Q: The target is a DUF721 domain-containing protein from Ornithobacterium rhinotracheale, possibly just one domain of it: MKKKQNLVSLAEGLSNFVDKYGYRNQVKESQVIDAWHVQMGDFVKNMTETIFVKNQVLYVRLTSPAFKSEFSYGKAKIIAHINESLGEEYLKDVHFI

The starting binder is a nanobody: EVQLVESGGGLVQPGRSLTLSCAASGFTVDPIAMGWYRQAPGKQRELVAAILRRGIDYADSVKGRFTISRDNAKNSIYLQMNSLRPEDTALYYCAALTETPTGFLDYWGQGTQVTVSS

This is the structural model for those sequences.
Amino acid sequence: MKKKQNLVSLAEGLSNFVDKYGYRNQVKESQVIDAWHVQMGDFVKNMTETIFVKNQVLYVRLTSPAFKSEFSYGKAKIIAHINESLGEEYLKDVHFI
Amino acid sequence: EVQLVESGGGLVQPGRSLTLSCAASGFTVDPIAMGWYRQAPGKQRELVAAILRRGIDYADSVKGRFTISRDNAKNSIYLQMNSLRPEDTALYYCAALTETPTGFLDYWGQGTQVTVSS
Repeated sequence: MKKKQNLVSLAEGLSNFVDKYGYRNQVKESQVIDAWHVQMGDFVKNMTETIFVKNQVLYVRLTSPAFKSEFSYGKAKIIAHINESLGEEYLKDVHFI
Repeated sequence: EVQLVESGGGLVQPGRSLTLSCAASGFTVDPIAMGWYRQAPGKQRELVAAILRRGIDYADSVKGRFTISRDNAKNSIYLQMNSLRPEDTALYYCAALTETPTGFLDYWGQGTQVTVSS
């Protein structure tokens, strides 16, 4: 009973922790993408093929090579503004793929 | 106030040429990019051509047929469209992107219609 009860309680605790962290991470990832679209406007949105967040890195595929170069020069500023919008230092980098 | 005014659209036969113009005014800072987008009925707006500080880009579907250019003295950009095809039929928008301390602002014209048909 004590051993079995402890295993169930521990598994429940880990599951609840994972669900909470998973949910909060999904919310943060969505907020990063939203902040990117607000910051970059429809001009850039209309050339975005793929956009997602993984491991606190934003991945963006643009249909234009020249815009990839332009935004790569300024990505430090973009990262700073997104993090300011989130109220925390969440986003570590932006990768153009 | 920023204004982008397109002109030069119309009805043309396949294989013919057309030049679009976009007159820009009211910018307090130079745009980092200006370009042309187009939207056909029932389709998403797509980039056709853009001029940036460090280059020019074209959509694959227009490469070799369309040429974007800029006249700084007239504060205008142009789209020379050669060898027009029916699939080039769309509403063509001039657009511009400016940098701000907190991001970017985009500006759009009202659009000029290009129709390519027999």

Where do they meet?

A: At a mostly helical site, where the target's nonpolar M40, F43, F67 and F71 lie among its charged D42, E70 and K77. Numbering is sequential along each chain, without an antibody scheme. All structures and outcomes here are computed rather than measured.

Q: The first candidate has two mutations, A33R and L97F. The binder's A33, in CDR1, touches target F67, and L97, in CDR3, touches target F43 and F71. Would the complex be more or less stable?

A: More stable, by prediction, so this becomes the working design. R33 keeps F67 and forms a salt bridge with target E70, replacing one from binder R53. F97 additionally reaches target M40 and V44, probably filling that nonpolar patch better. Either mutation could be responsible.

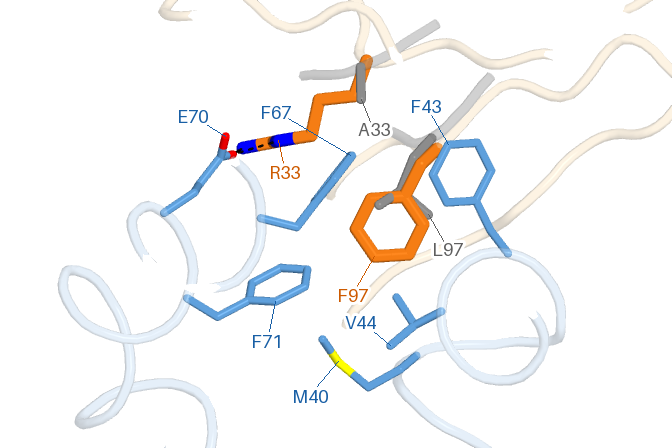
L97F and A33R near target F43, E70 and F71, with old side chains gray, new ones orange and the target blue. The close-ups each come from a single predicted structure, whose polar contacts are dashed; the discussion ignores those that don't recur across predictions.

Q: Next come D57L and T100W. D57, in CDR2, hydrogen-bonds to target S64 and the A66 backbone, while T100, in CDR3, grazes target K77. Will the target be bound less tightly?

A: Yes, far less tightly in the prediction, with no reliable pose, so both are dropped. Leucine cannot make aspartate's hydrogen bonds, though the bulky tryptophan may also matter.

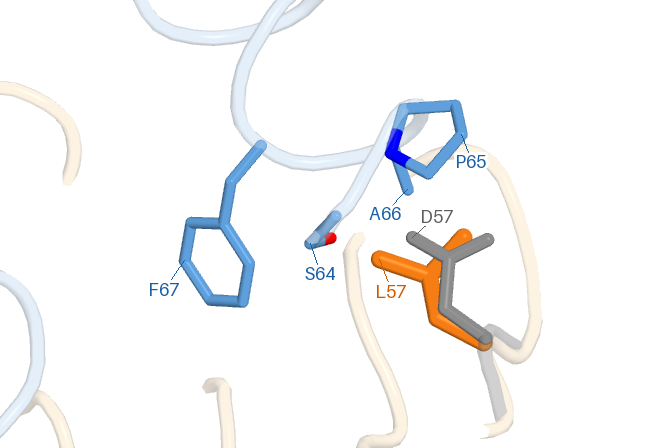
D57L laid onto the earlier pose, near target S64 and A66.

Q: In CDR3, A95 rests against target F43, and F97 against M40, F43, V44 and F71. Is a candidate with A95F and F97W predicted to bind more strongly?

A: No, it is predicted to bind far more weakly. Both keep their partners, and W97 hydrogen-bonds to the target's M40 backbone, but binder R33 loses target F67, and binder Y37 and R45 lose target N46. The larger rings may shift the nanobody.

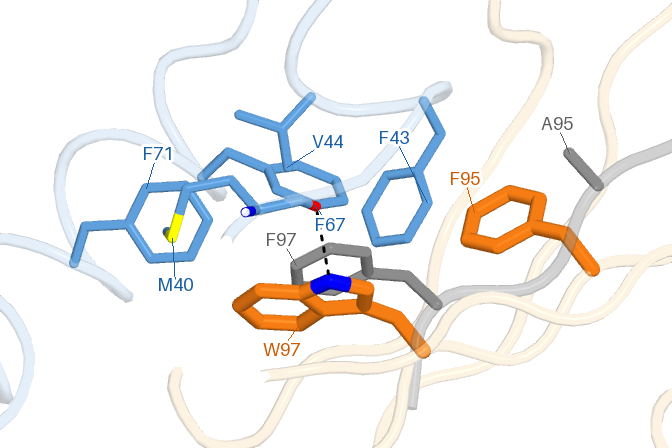
F97W and A95F beside target M40, F43 and F71.

Q: Also in CDR3, A96 only brushes target F43, and T98 has no lasting contact. Up, down or flat: how do A96V and T98L affect binding?

A: Up, as modelled, and both join the working design. Neither gains a contact, but the binder's framework R45 adds a salt bridge to target D42 and a hydrogen bond to N46. The effect may be indirect, through the loop's shape.

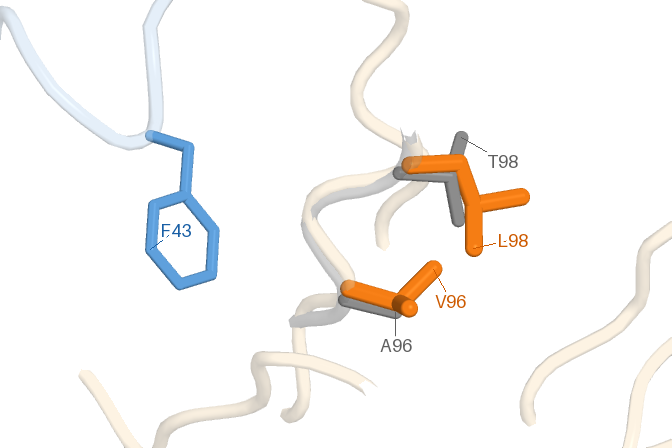
A96V and T98L with target F43.

Q: Is A95V alone, at the alanine touching target F43, worse at binding than the working design?

A: Yes, it is predicted to be far worse, and no dependable pose emerges. Space against F43 seems too tight for much beyond a methyl group.

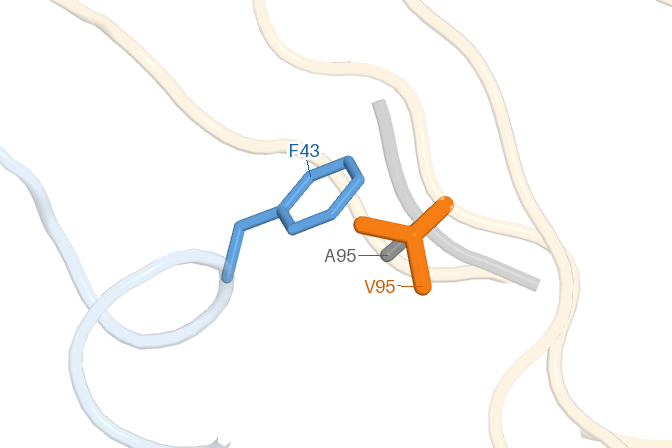
A95V beside target F43.

Q: L52, in CDR2, touches target A66, F67 and E70, and F104, in CDR3, touches target Q39 and M40. With L52Y and F104Q, would the complex be more or less stable?

A: Far less stable, by computation, with the pose unresolved. Tyrosine may crowd its neighbours, or glutamine may sacrifice nonpolar packing.

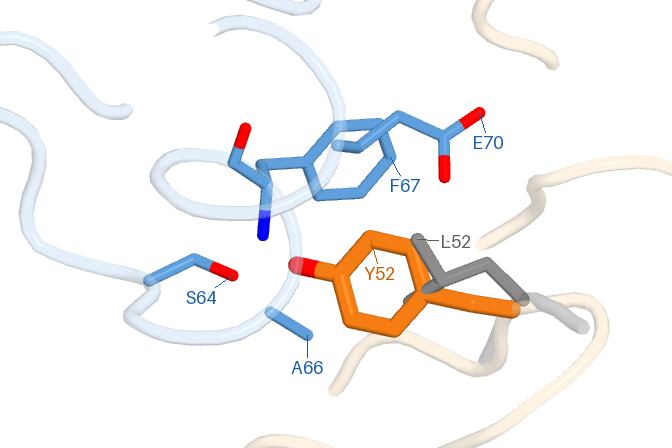
L52Y laid onto the earlier pose, near target A66, F67 and E70.

Q: Binder G103 grazes target H81, and F104 meets Q39 and M40. Will G103S with F104V loosen the hold on the target?

A: Yes, the expected hold is much looser, with no trustworthy pose. The loop may need glycine's flexibility, phenylalanine's reach, or both.

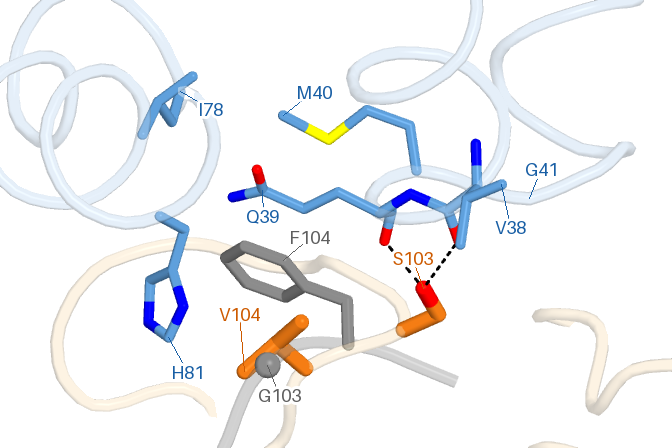
F104V and G103S near target Q39, M40 and H81.

Q: R33A and V96A restore starting residues. R33 contacts target F67 and pairs with E70, while V96 brushes target F43. Is binding predicted to be stronger?

A: No, weaker binding is predicted, so R33 and V96 stay. A33 touches target F43 and F67, but the E70 salt bridge goes, as do binder R45's bonds to target D42 and N46. These losses probably outweigh new packing elsewhere.

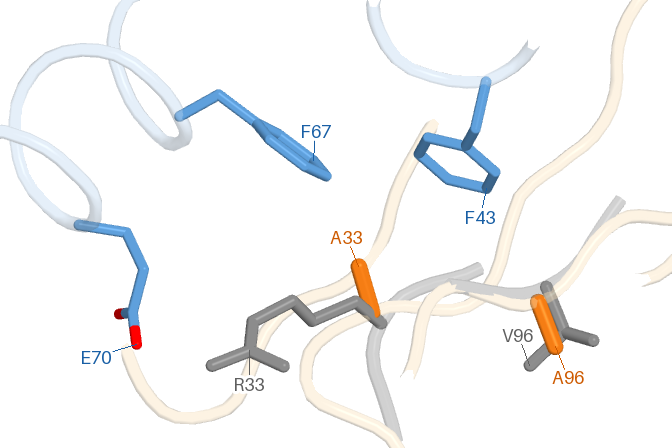
R33A and V96A with target F43, F67 and E70.

Q: D57S shortens the side chain that hydrogen-bonds to target S64 and A66. Does binding go up, go down or stay flat?

A: Far down, in the prediction. S57 holds no steady contact, suggesting that a polar group is not enough without aspartate's reach or charge.

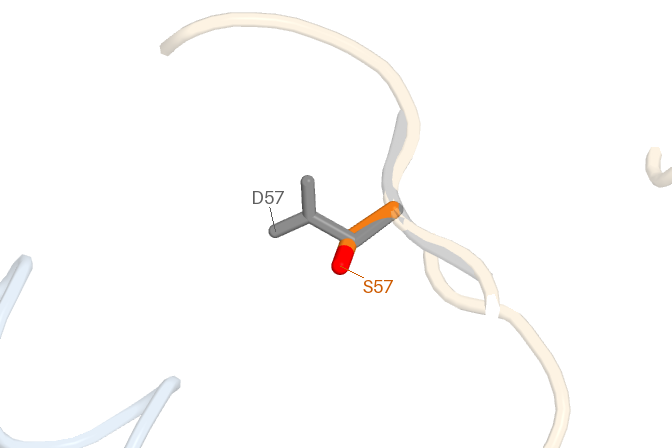
D57S, with the old binder laid onto the new pose.

Q: In CDR3, T102 skims target H81, and D106 hydrogen-bonds to the backbone of target D42 and F43. Is a candidate with T102L and D106Y a worse binder?

A: Yes, far worse as modelled, and it cannot be placed reliably. Aspartate suits exposed backbone NH groups at the start of a helix, a role tyrosine probably cannot fill. T102L may contribute too.

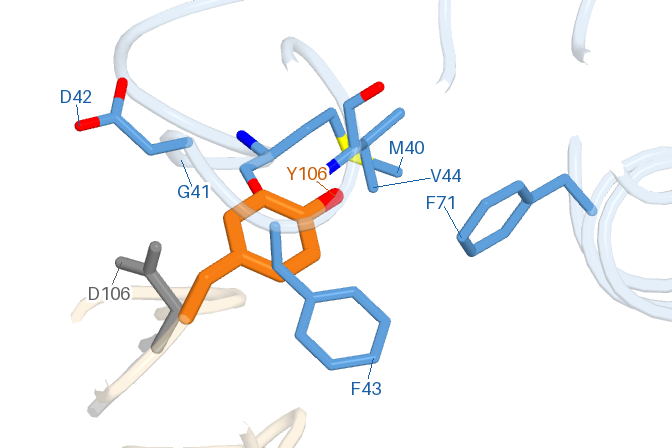
D106Y laid onto the earlier pose, near target G41, D42 and F43.

Q: M34, in CDR1, has only glancing contact with target F43. Would M34W make the complex more or less stable?

A: More stable, by prediction, and it joins the working design. W34 still hardly meets F43, so its own contacts don't explain the gain. Binder T100 regains a backbone hydrogen bond to target K77, and binder F104 reaches target I78, perhaps because tryptophan braces the loops.

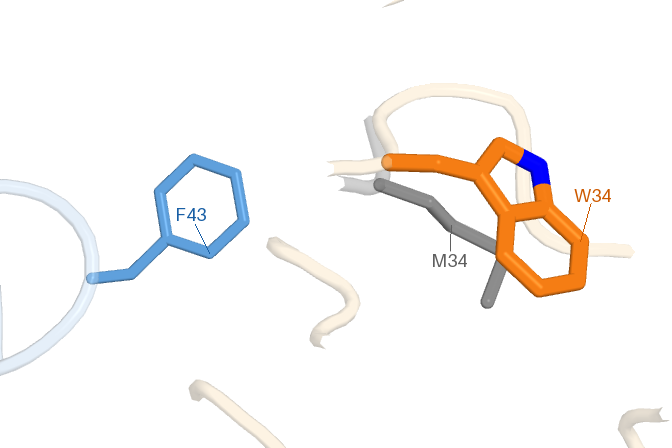
M34W with target F43.

Q: G55, in CDR2, lightly touches target A66. Will the target be bound less tightly after G55D?

A: Yes, much less tightly, as computed. There is no reliable pose to explain why, but the loop may need a backbone shape that favors glycine.

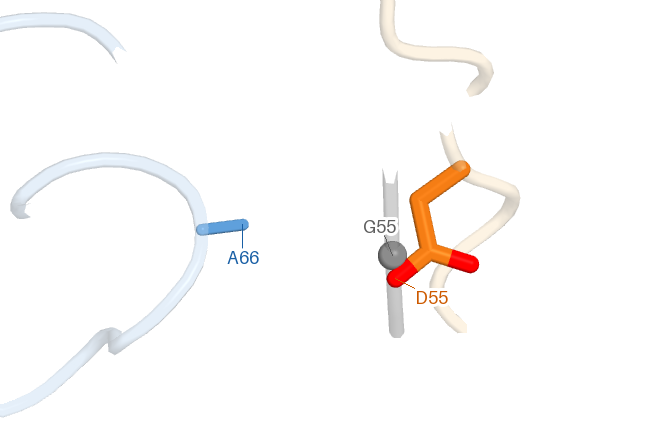
G55D near target A66.

Q: Binder F104 now lies against target Q39, M40 and I78. Is F104V alone predicted to bind more strongly?

A: No, the prediction is weaker binding. V104 merely grazes Q39, and binder E99 and T100 lose their bonds to target K77. Valine seems too short to span this patch.

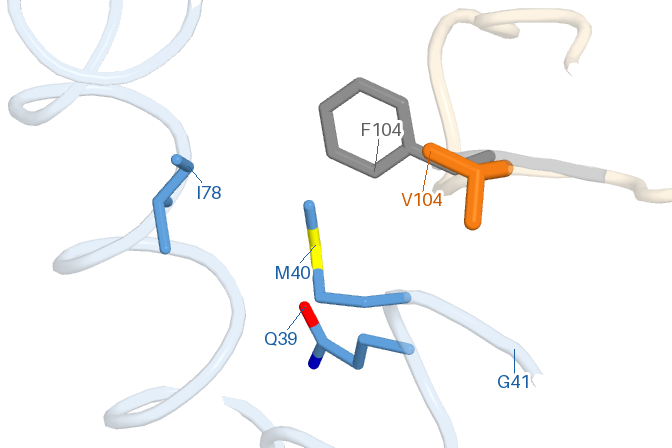
F104V beside target Q39, M40 and I78.

Q: D57K replaces the hydrogen-bonding partner of target S64 and A66, and F104Q the ring against target Q39, M40 and I78. Up, down or flat?

A: Predicted binding is sharply down, with no settled pose. Lysine cannot accept those hydrogen bonds, and glutamine probably packs less well, but their shares cannot be separated.

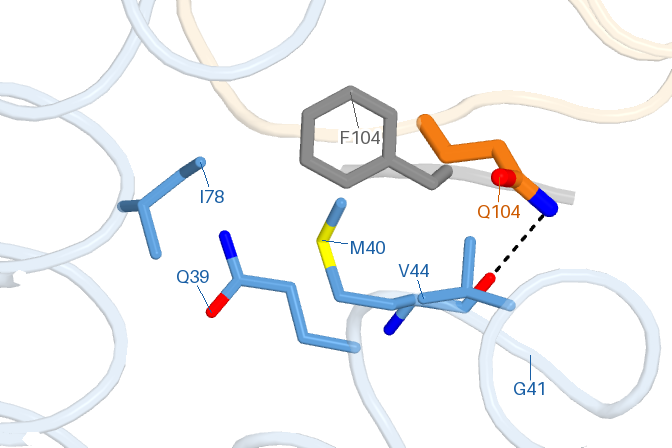
F104Q near target Q39, M40 and I78.

Q: A95F and F97V alter two residues on target F43, with F97 also meeting M40, V44 and F71. Is this candidate worse than the working design?

A: Yes, far worse by prediction, and its placement is uncertain. Added bulk at 95 apparently cannot make up for bulk removed at 97.

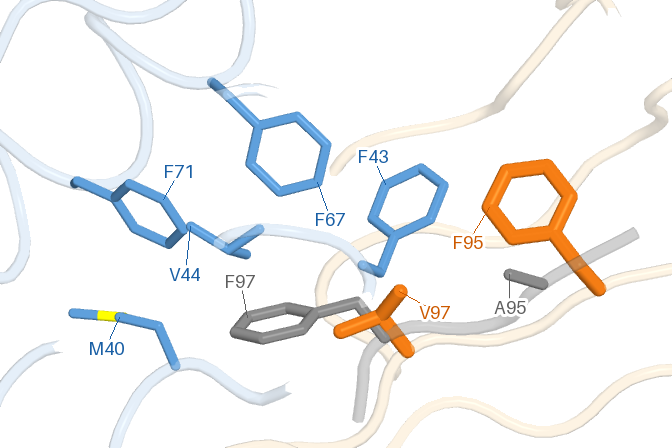
F97V and A95F near target F43, V44 and F71.

Q: Binder L52 touches target A66, F67 and E70, and D106 holds the target backbone at D42 and F43. Would L52V and D106S leave the complex more or less stable?

A: Much less stable, as modelled, with no clear pose. Either shortened side chain may fail to reach its partners.

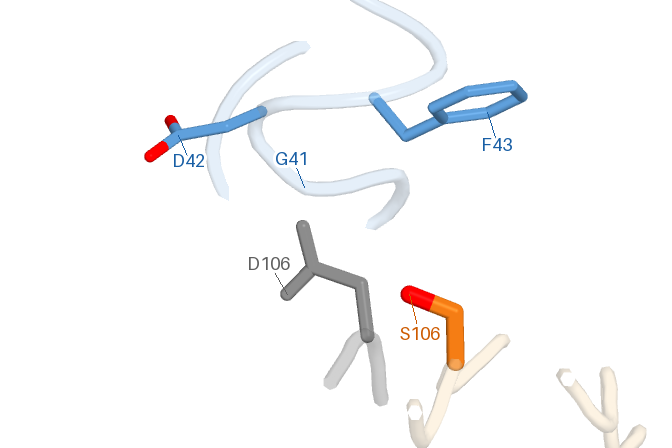
D106S beside target G41, D42 and F43.

Q: F104P removes the ring on target Q39, M40 and I78, and D106A the carboxylate bonded to target D42 and F43. Will binding be less tight?

A: Yes, it is expected to be far less tight, again without a dependable pose. Packing and hydrogen bonds are probably both lost, and proline may distort CDR3.

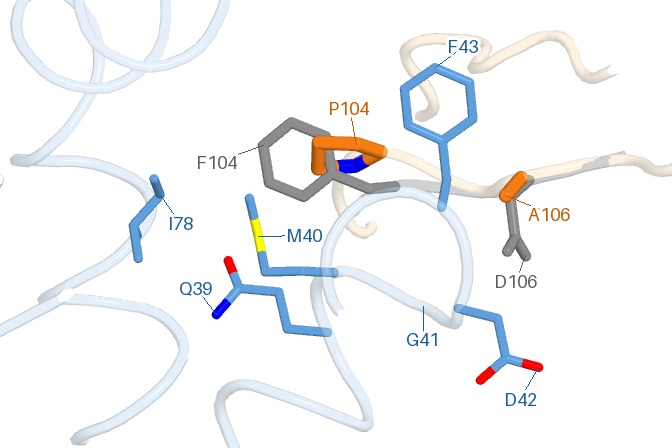
F104P and D106A laid onto the earlier pose, near target M40, D42 and F43.

Q: Which design is best overall?

A: The one carrying A33R, M34W, A96V, L97F and T98L, predicted to bind far better than the start, with a confidently modelled interface: EVQLVESGGGLVQPGRSLTLSCAASGFTVDPIRWGWYRQAPGKQRELVAAILRRGIDYADSVKGRFTISRDNAKNSIYLQMNSLRPEDTALYYCAVFLETPTGFLDYWGQGTQVTVSS

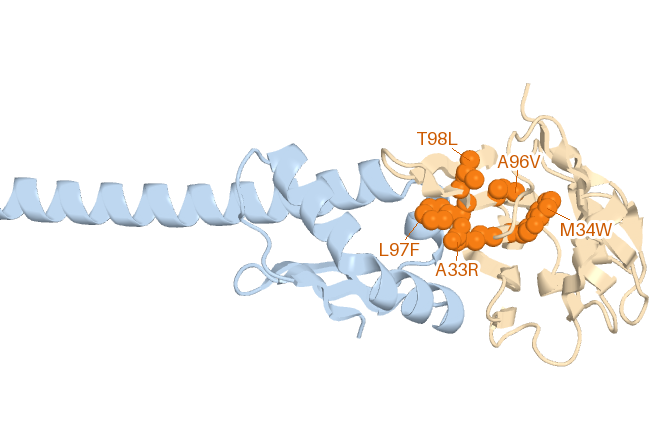
The final complex, with the target pale blue, the binder pale orange and mutated side chains as orange spheres.

Q: What does this target want from a binder?

A: The predictions favor closely fitted nonpolar packing. That means phenylalanine at binder 97 against target M40, F43, V44 and F71, a small alanine at 95, and the framework aromatics Y37 and W108 around target F43. Binder L52 covers target F67, and F104 spans target Q39, M40 and I78.

Around that core, they favor aspartates at binder 57 and 106 for hydrogen bonds to the target backbone, with binder R33, R45 and E99 complementing target E70, D42 and K77. Binder W34 and the V96 and L98 pair appear to help indirectly.

They disfavor enlarging 95, shrinking 104, replacing D57 or putting aspartate at 55. Changing L52 or D106 also looks costly, though that evidence comes only from paired mutations.